Shaping a nanobody against a Rhodobacterales helix-turn-helix protein

The site on this target, a DNA binding HTH domain-containing protein from Rhodobacterales, poses a problem of mixed chemistry. Hydrophobic side chains lie among exposed backbone groups and charges of both signs, so a binder must cover the greasy parts while finding partners for the polar groups it buries. All structures and binding outcomes described here come from computation rather than measurement.

Target sequence: MAFPKHCIRIHGENVIAYACGEGQVVHHRELLQAIAQTRSLAQVKEAFPASRRNLLEVLSAFGFDFDQLLAEQFSEGLSNARLAEIHGVDAKWIAKKRTSLGQARLPGRPAAGCSDEVVIKAFESAGSYAGAARLLKLDQRTFKRLYLLARSRMDQESG

Starting nanobody: QVQLVESGGGLVQAGGSLRLSCAASGSISNILVMGWYRQAPGKERELVAAISSNGVPLYADSVKGRFTISRDNAKNTVYLQMNSLKPEDTAVYYCNFFKRVRRGGTYGAEDYWGKGTPVTVSS

In silico complex, binder last:
Amino acid sequence: MAFPKHCIRIHGENVIAYACGEGQVVHHRELLQAIAQTRSLAQVKEAFPASRRNLLEVLSAFGFDFDQLLAEQFSEGLSNARLAEIHGVDAKWIAKKRTSLGQARLPGRPAAGCSDEVVIKAFESAGSYAGAARLLKLDQRTFKRLYLLARSRMDQESG
Amino acid sequence: QVQLVESGGGLVQAGGSLRLSCAASGSISNILVMGWYRQAPGKERELVAAISSNGVPLYADSVKGRFTISRDNAKNTVYLQMNSLKPEDTAVYYCNFFKRVRRGGTYGAEDYWGKGTPVTVSS
């Protein structure tokens, strides 16, 4: 098993993240709490000081889907400028993410015609991401993202 | 209420193997990390291994190469395969599910712990 270049190592209660030859010692329970509670890269950076690239790698290693968080924030109507403030990043970086997540083979954009219902029914019919993606003429990664967004919206509505 | 139920602990000779299992007894979603902790008498509880919802494992240095964590998402079950056991691995092993929860416009964490399963490694 190979670790990423900027991997996390655990020493008992500590997490050590290596970035550009520097180790950072962070209590792993505190990092988990920060990841769980956050809507913001800036908030996580307080608990785990690292570059944006390394922070996103750490979040991914802990199973946090940052693109999913951004997608939720986009659907809440938050502007690129507001999200840039929230995350402590350049607004152009947010704009690039909005374009990438909105354009990359996502027929759920207003002109595309795929509703949450269509996406969910396709998965139920096919029994797999790959099968459902073929039914809707989407690549599998795009379908999975649409499905997870549709499920997330349904969970919020039932709660 | 969700309860975590560990199994697979016991007495084993040094060099032997054990496999621990931990399953949730109720419905649980949005688990960020599943993990195994251990506590030896007179010592603080320490992280042994964790595995993210994406299947990315993390190991304490003392167990790396000897222990393997894995998960079955369909069963909400986490496993710890412990090979080449040493007397210093003797402890009560606890499983932990760490969950991200959303309440309105904010997020929080919920923490679930098993009751522990004793592991004794004789020399």

Residues are numbered sequentially along each chain, not by an antibody scheme, and substitutions are always in the binder. In the starting model, the binder's CDR2 lies against target I10, A61 and F62, while framework Y37 hydrogen bonds to target H28 and R29. CDR3 runs along the target helix carrying R29 and A36 and reaches the acidic E72 and E76.

Design 1. L58I+Y107N+D111Q alters CDR2 and CDR3. Binder L58 rests against target I10 and F62, Y107 lies on target Q37 and R39 while hydrogen bonding to E72, and D111 forms a salt bridge with target R29. The combination is a far poorer predicted binder than the start, with no reliable placement on the target. Losing an aromatic ring and a charge together is probably costly, but the three effects cannot be separated.

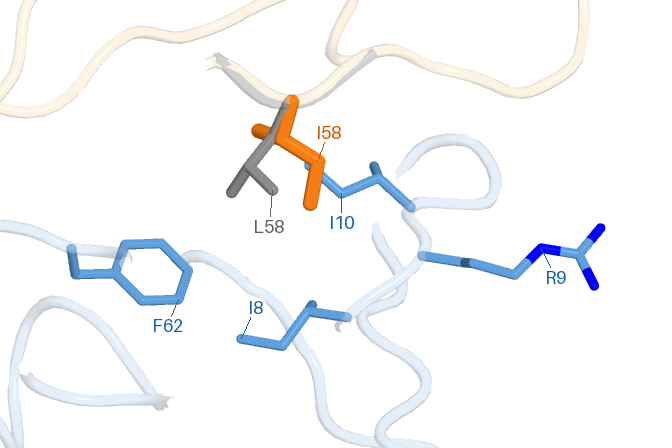
L58I overlaid on the earlier pose near target I8, R9, I10 and F62, with the old side chain gray, the new one orange and target residues blue. Dashes in these pictures mark polar contacts in a single prediction; the discussion ignores those that don't recur across predictions.

Design 2. P57I replaces a CDR2 proline that has no lasting contact with the target. The prediction is essentially unchanged, and the start remains the best design so far. Isoleucine finds no steady partner either. A hydrogen bond from binder S53 and a salt bridge from binder D61 disappear, suggesting that neither is essential.

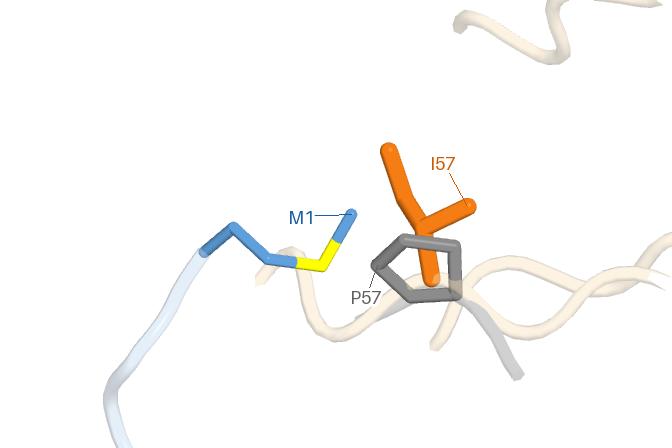
P57I, shown with target M1.

Design 3. V56I+P57I+R102P adds two substitutions to that isoleucine. Binder V56 touches target A61, and R102 in CDR3 forms salt bridges with target E72 and E76, close to the like charge of R39. This design comes out behind in the prediction. I56 reaches target S60 as well as A61, but P102 has no stable contact, the binder shifts, and its S52 loses a hydrogen bond. The missing salt bridges are a plausible cause, though not isolated here.

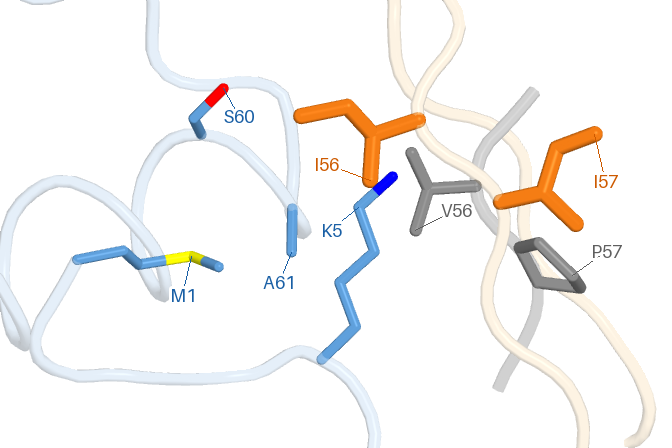
V56I+P57I, shown with target M1, K5, S60 and A61.

Design 4. L58Y+Y107F+D111N changes the binder's leucine against target I10 and F62, its tyrosine bonded to target E72, and its aspartate paired with target R29. Together these are expected to hurt badly, and the model cannot settle on a complex. Phenylalanine keeps the ring without the hydroxyl, asparagine keeps the shape without the charge, and tyrosine adds bulk at 58. Any of these could be responsible.

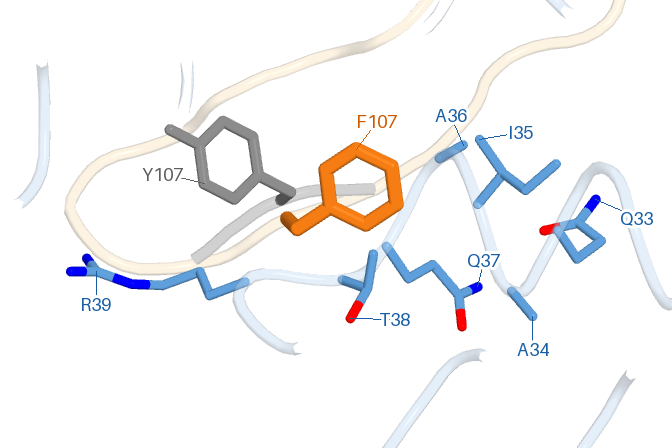
Y107F overlaid on the earlier pose, beside the target stretch from Q33 to R39.

Design 5. S52N+Y59T+D111T again involves the partner of target R29, now with two CDR2 residues. Binder S52 hydrogen bonds to the backbone of target A61 and sits against F62, while Y59 only grazes target I10. The design falls far behind in the prediction and has no dependable pose. Crowding at 52 and the lost charge at 111 are both reasonable suspects.

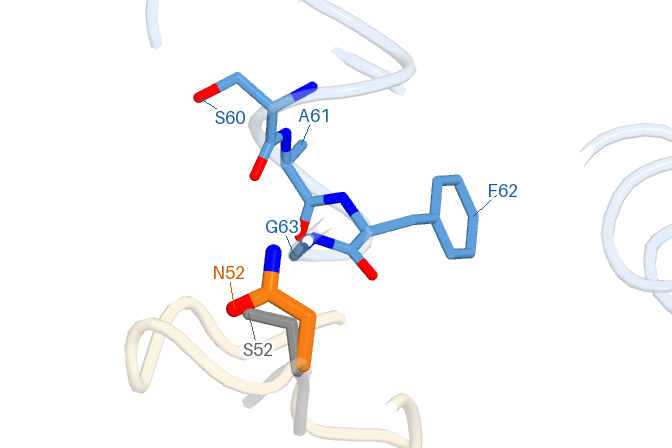
S52N overlaid on the earlier pose, with target S60, A61, F62 and G63.

Design 6. L32P changes a CDR1 leucine in light contact with target I35, F62, G63 and F64. It is a much poorer predicted binder, with no trustworthy docking. Such faint contacts hardly explain the size of the loss. Proline removes a backbone NH and restricts the chain, so it may distort the loop.

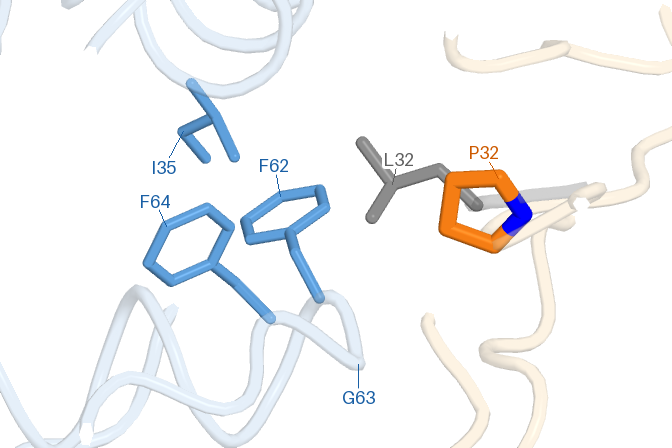
L32P overlaid on the earlier pose, with target I35, F62, G63 and F64.

Design 7. D111E lengthens the binder's acidic partner for target R29 by one methylene. This alone is expected to hurt greatly, and no convincing complex emerges. Since the charge is retained, the likely requirement is the precise position of the carboxylate. Target R29 also contacts binder Y37, N96 and F98, which may leave little room for adjustment. Replacing D111 could therefore account for designs 1, 4 and 5, leaving their other substitutions unjudged.

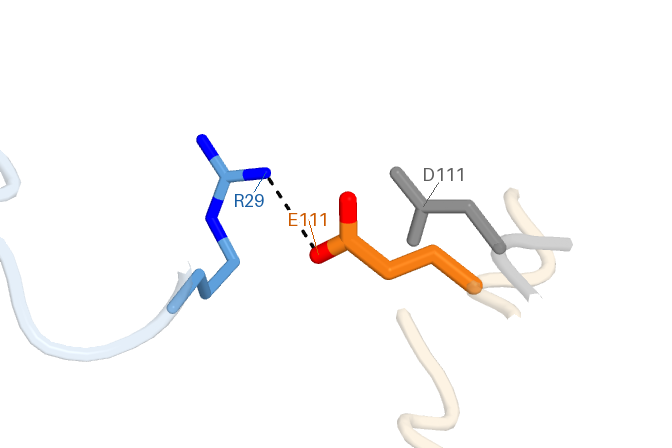
D111E, shown with target R29.

Design 8. G105S adds a small side chain to a CDR3 glycine that brushes target R39. The design comes out level with the start in the prediction and is not kept. Serine touches R39 just as lightly. Binder L32 gains contact with target G63, and R102 is no longer close to target R39, with no evident net benefit.

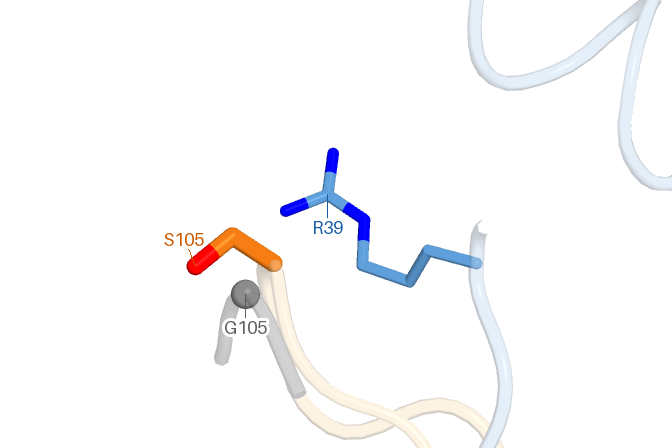
G105S, shown with target R39.

Design 9. R102P, now on its own, replaces the binder arginine that pairs with target E72 and E76. The result is a poorer predicted binder, so the start still stands. Proline makes no persistent contact and the pose moves: binder S52 leaves target A61 and F62 for G63, while N54 bonds to target D65. The arginine probably anchors CDR3 at the acidic patch, although proline may also reshape the loop. This substitution is enough to explain design 3.

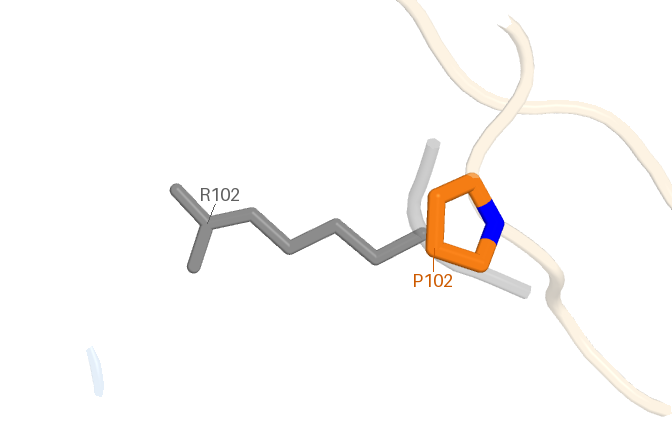
R102P, with the old binder overlaid on the new pose and no target residue near enough to draw.

Design 10. S29F+P57I+G105S changes a residue in each CDR. Binder S29 and P57 have no regular target contact, and G105 merely skims target R39. The combination comes out ahead in the prediction and becomes the best design so far, with all three substitutions carried forward. F29 settles against target I120, M154 and R151, I57 grazes target I10, and the S105 backbone hydrogen bonds to target R39. Since P57I and G105S were each neutral alone, the new hydrophobic contact is the likeliest source of the gain, though they may act jointly.

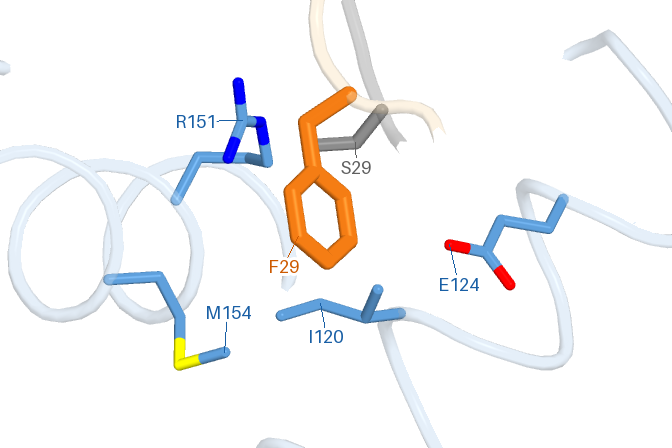
S29F, with the old binder overlaid on the new pose, near target I120, E124, R151 and M154.

Design 11. S53G removes a CDR2 side chain that now only just reaches target G63. It is expected to hurt, and design 10 stays in place. Glycine keeps the faint contact, while binder V33 loses touch with target L32 and binder L47 regains target I10. These changes offer no clear explanation, but glycine may make the loop too flexible.

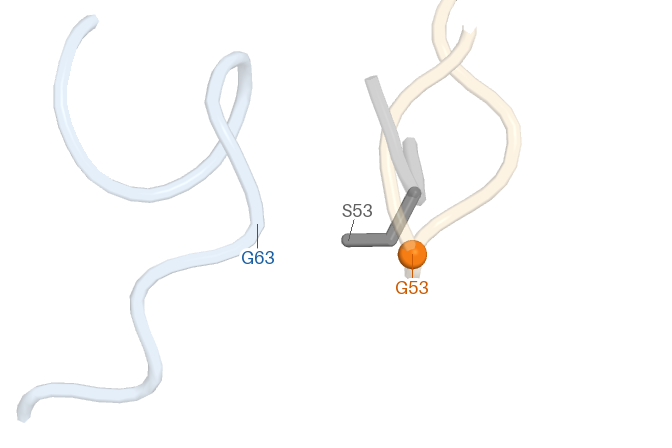
S53G, shown with target G63.

Design 12. S52M replaces the binder serine that bonds to the target A61 backbone and lies against F62. The variant trails far behind in the prediction, without a credible binding mode. Methionine lacks the hydroxyl and needs much more room. A tight space suited to a small hydrogen bond donor would fit both this result and design 5, which carries the larger asparagine.

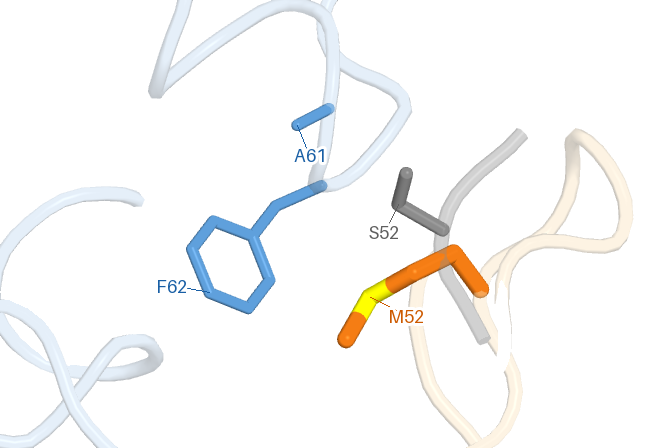
S52M, shown with target A61 and F62.

Design 13. S27N changes a CDR1 serine with no consistent target partner. Predicted binding stays about the same, and the substitution is not adopted. Asparagine lightly touches target M154 and S158, and binder F29 adds a contact with target Y147. Position 27 seems too peripheral for this polar exchange to matter.

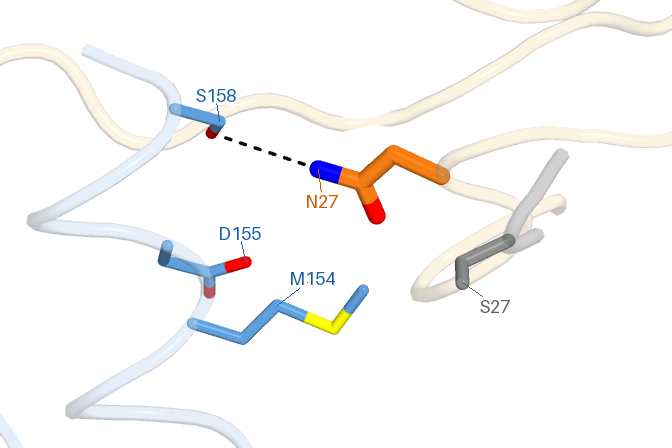
S27N, with the old binder overlaid on the new pose, near target M154, D155 and S158.

Design 14. F29Y+S53Q+R102D alters the binder's ring against target I120, R151 and M154, its serine near target G63, and its arginine, which now pairs with target E76 and touches E72, D155 and Q156. This is a far poorer predicted binder, and its position on the target is unresolved. Placing aspartate among three acidic residues should be repulsive, but the other two substitutions may share the blame.

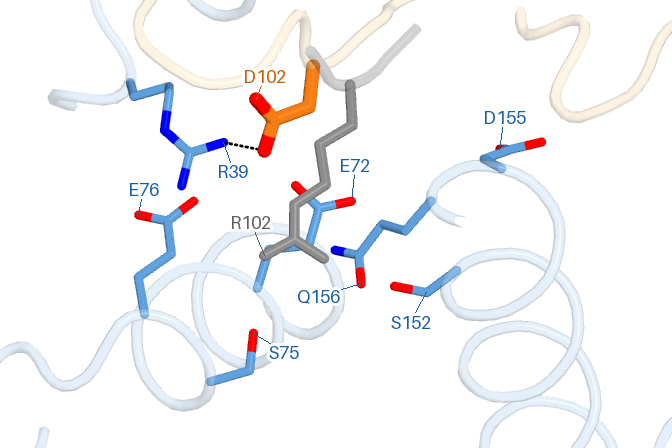
R102D, shown with target residues including R39, E72, E76, D155 and Q156.

Design 15. V33L enlarges a CDR1 valine that rests on target L32. It is expected to help, and the leucine is carried forward in the new best design so far. Binder L33 has the same partner, so no new contact explains the gain. The longer side chain may simply fill the hydrophobic space more completely.

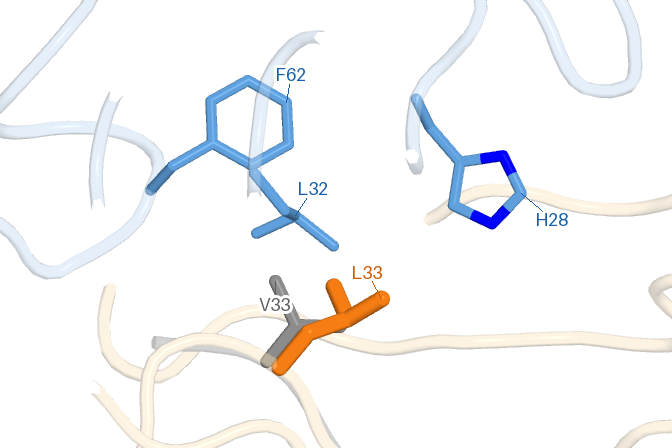
V33L, shown with target H28, L32 and F62.

Design 16. F29S restores the original serine in place of the binder phenylalanine, which now lies mainly against target M154. The reversion comes out behind in the prediction, so F29 stays. Serine makes no sustained contact. This isolates a contribution from the phenylalanine, probably through covering the methionine, and supports the reading of design 10.

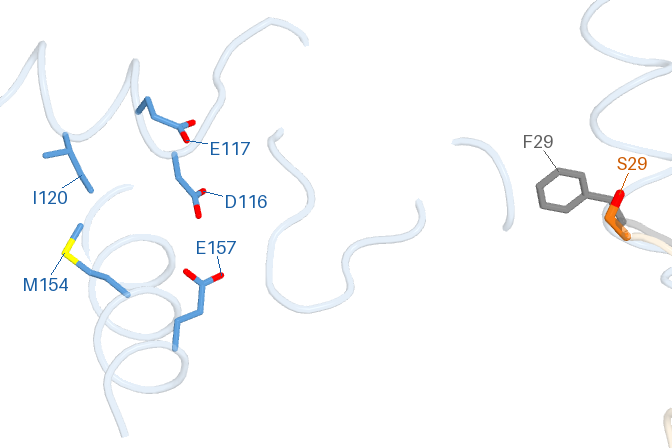
F29S, shown with target D116, E117, I120, M154 and E157.

Design 17. R100L replaces a CDR3 arginine that hydrogen bonds to the backbone of target I35, A36 and T38 and leans on A36 and F64. It is expected to hurt severely, leaving no well-defined complex. Arginine probably caps the end of this target helix, where backbone carbonyls need donors. Leucine can offer hydrophobic contact, but its side chain supplies none of those bonds.

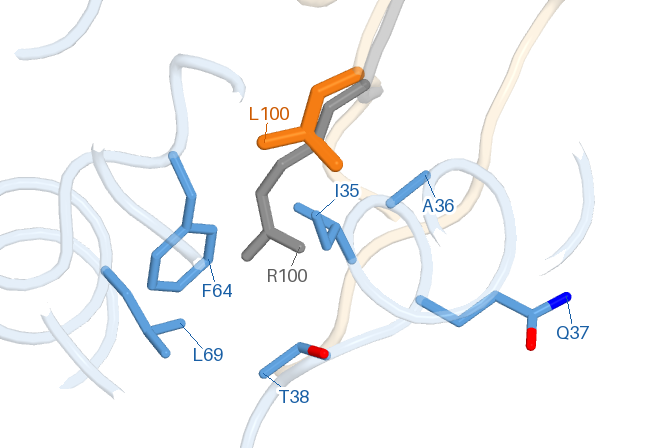
R100L overlaid on the earlier pose, with target I35, A36, Q37, T38, F64 and L69.

The best design overall is design 15, which carries S29F+V33L+P57I+G105S. It is a far better predicted binder than the start, with a confidently modelled interface.

Final nanobody: QVQLVESGGGLVQAGGSLRLSCAASGSIFNILLMGWYRQAPGKERELVAAISSNGVILYADSVKGRFTISRDNAKNTVYLQMNSLKPEDTAVYYCNFFKRVRRGSTYGAEDYWGKGTPVTVSS

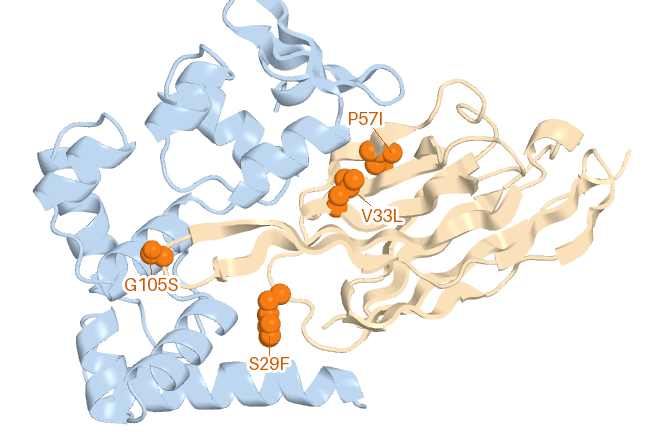
The whole final complex, with the target pale blue, the binder pale orange and side chains that differ from the start as orange spheres.

The predictions favor a binder that keeps a precise polar core: aspartate at 111 for target R29, arginine at 100 for the backbone of target I35, A36 and T38, and a small serine at 52 for the target A61 backbone. Arginine at 102 suits the acidic patch at target E72 and E76. Binder Y37, N96, F98, L58 and Y107 also line the interface, although none is tested alone.

Around that core, the predictions favor hydrophobic coverage, with phenylalanine at 29 against target M154 and leucine at 33 against target L32. Binder positions 27, 57 and 105 tolerate the substitutions tried. The changes to avoid are proline at binder 32 or 102, glycine at 53, bulk at 52, loss of the donors at 100, and probably an acid at 102. At 111, even glutamate is predicted to be a poor replacement for aspartate.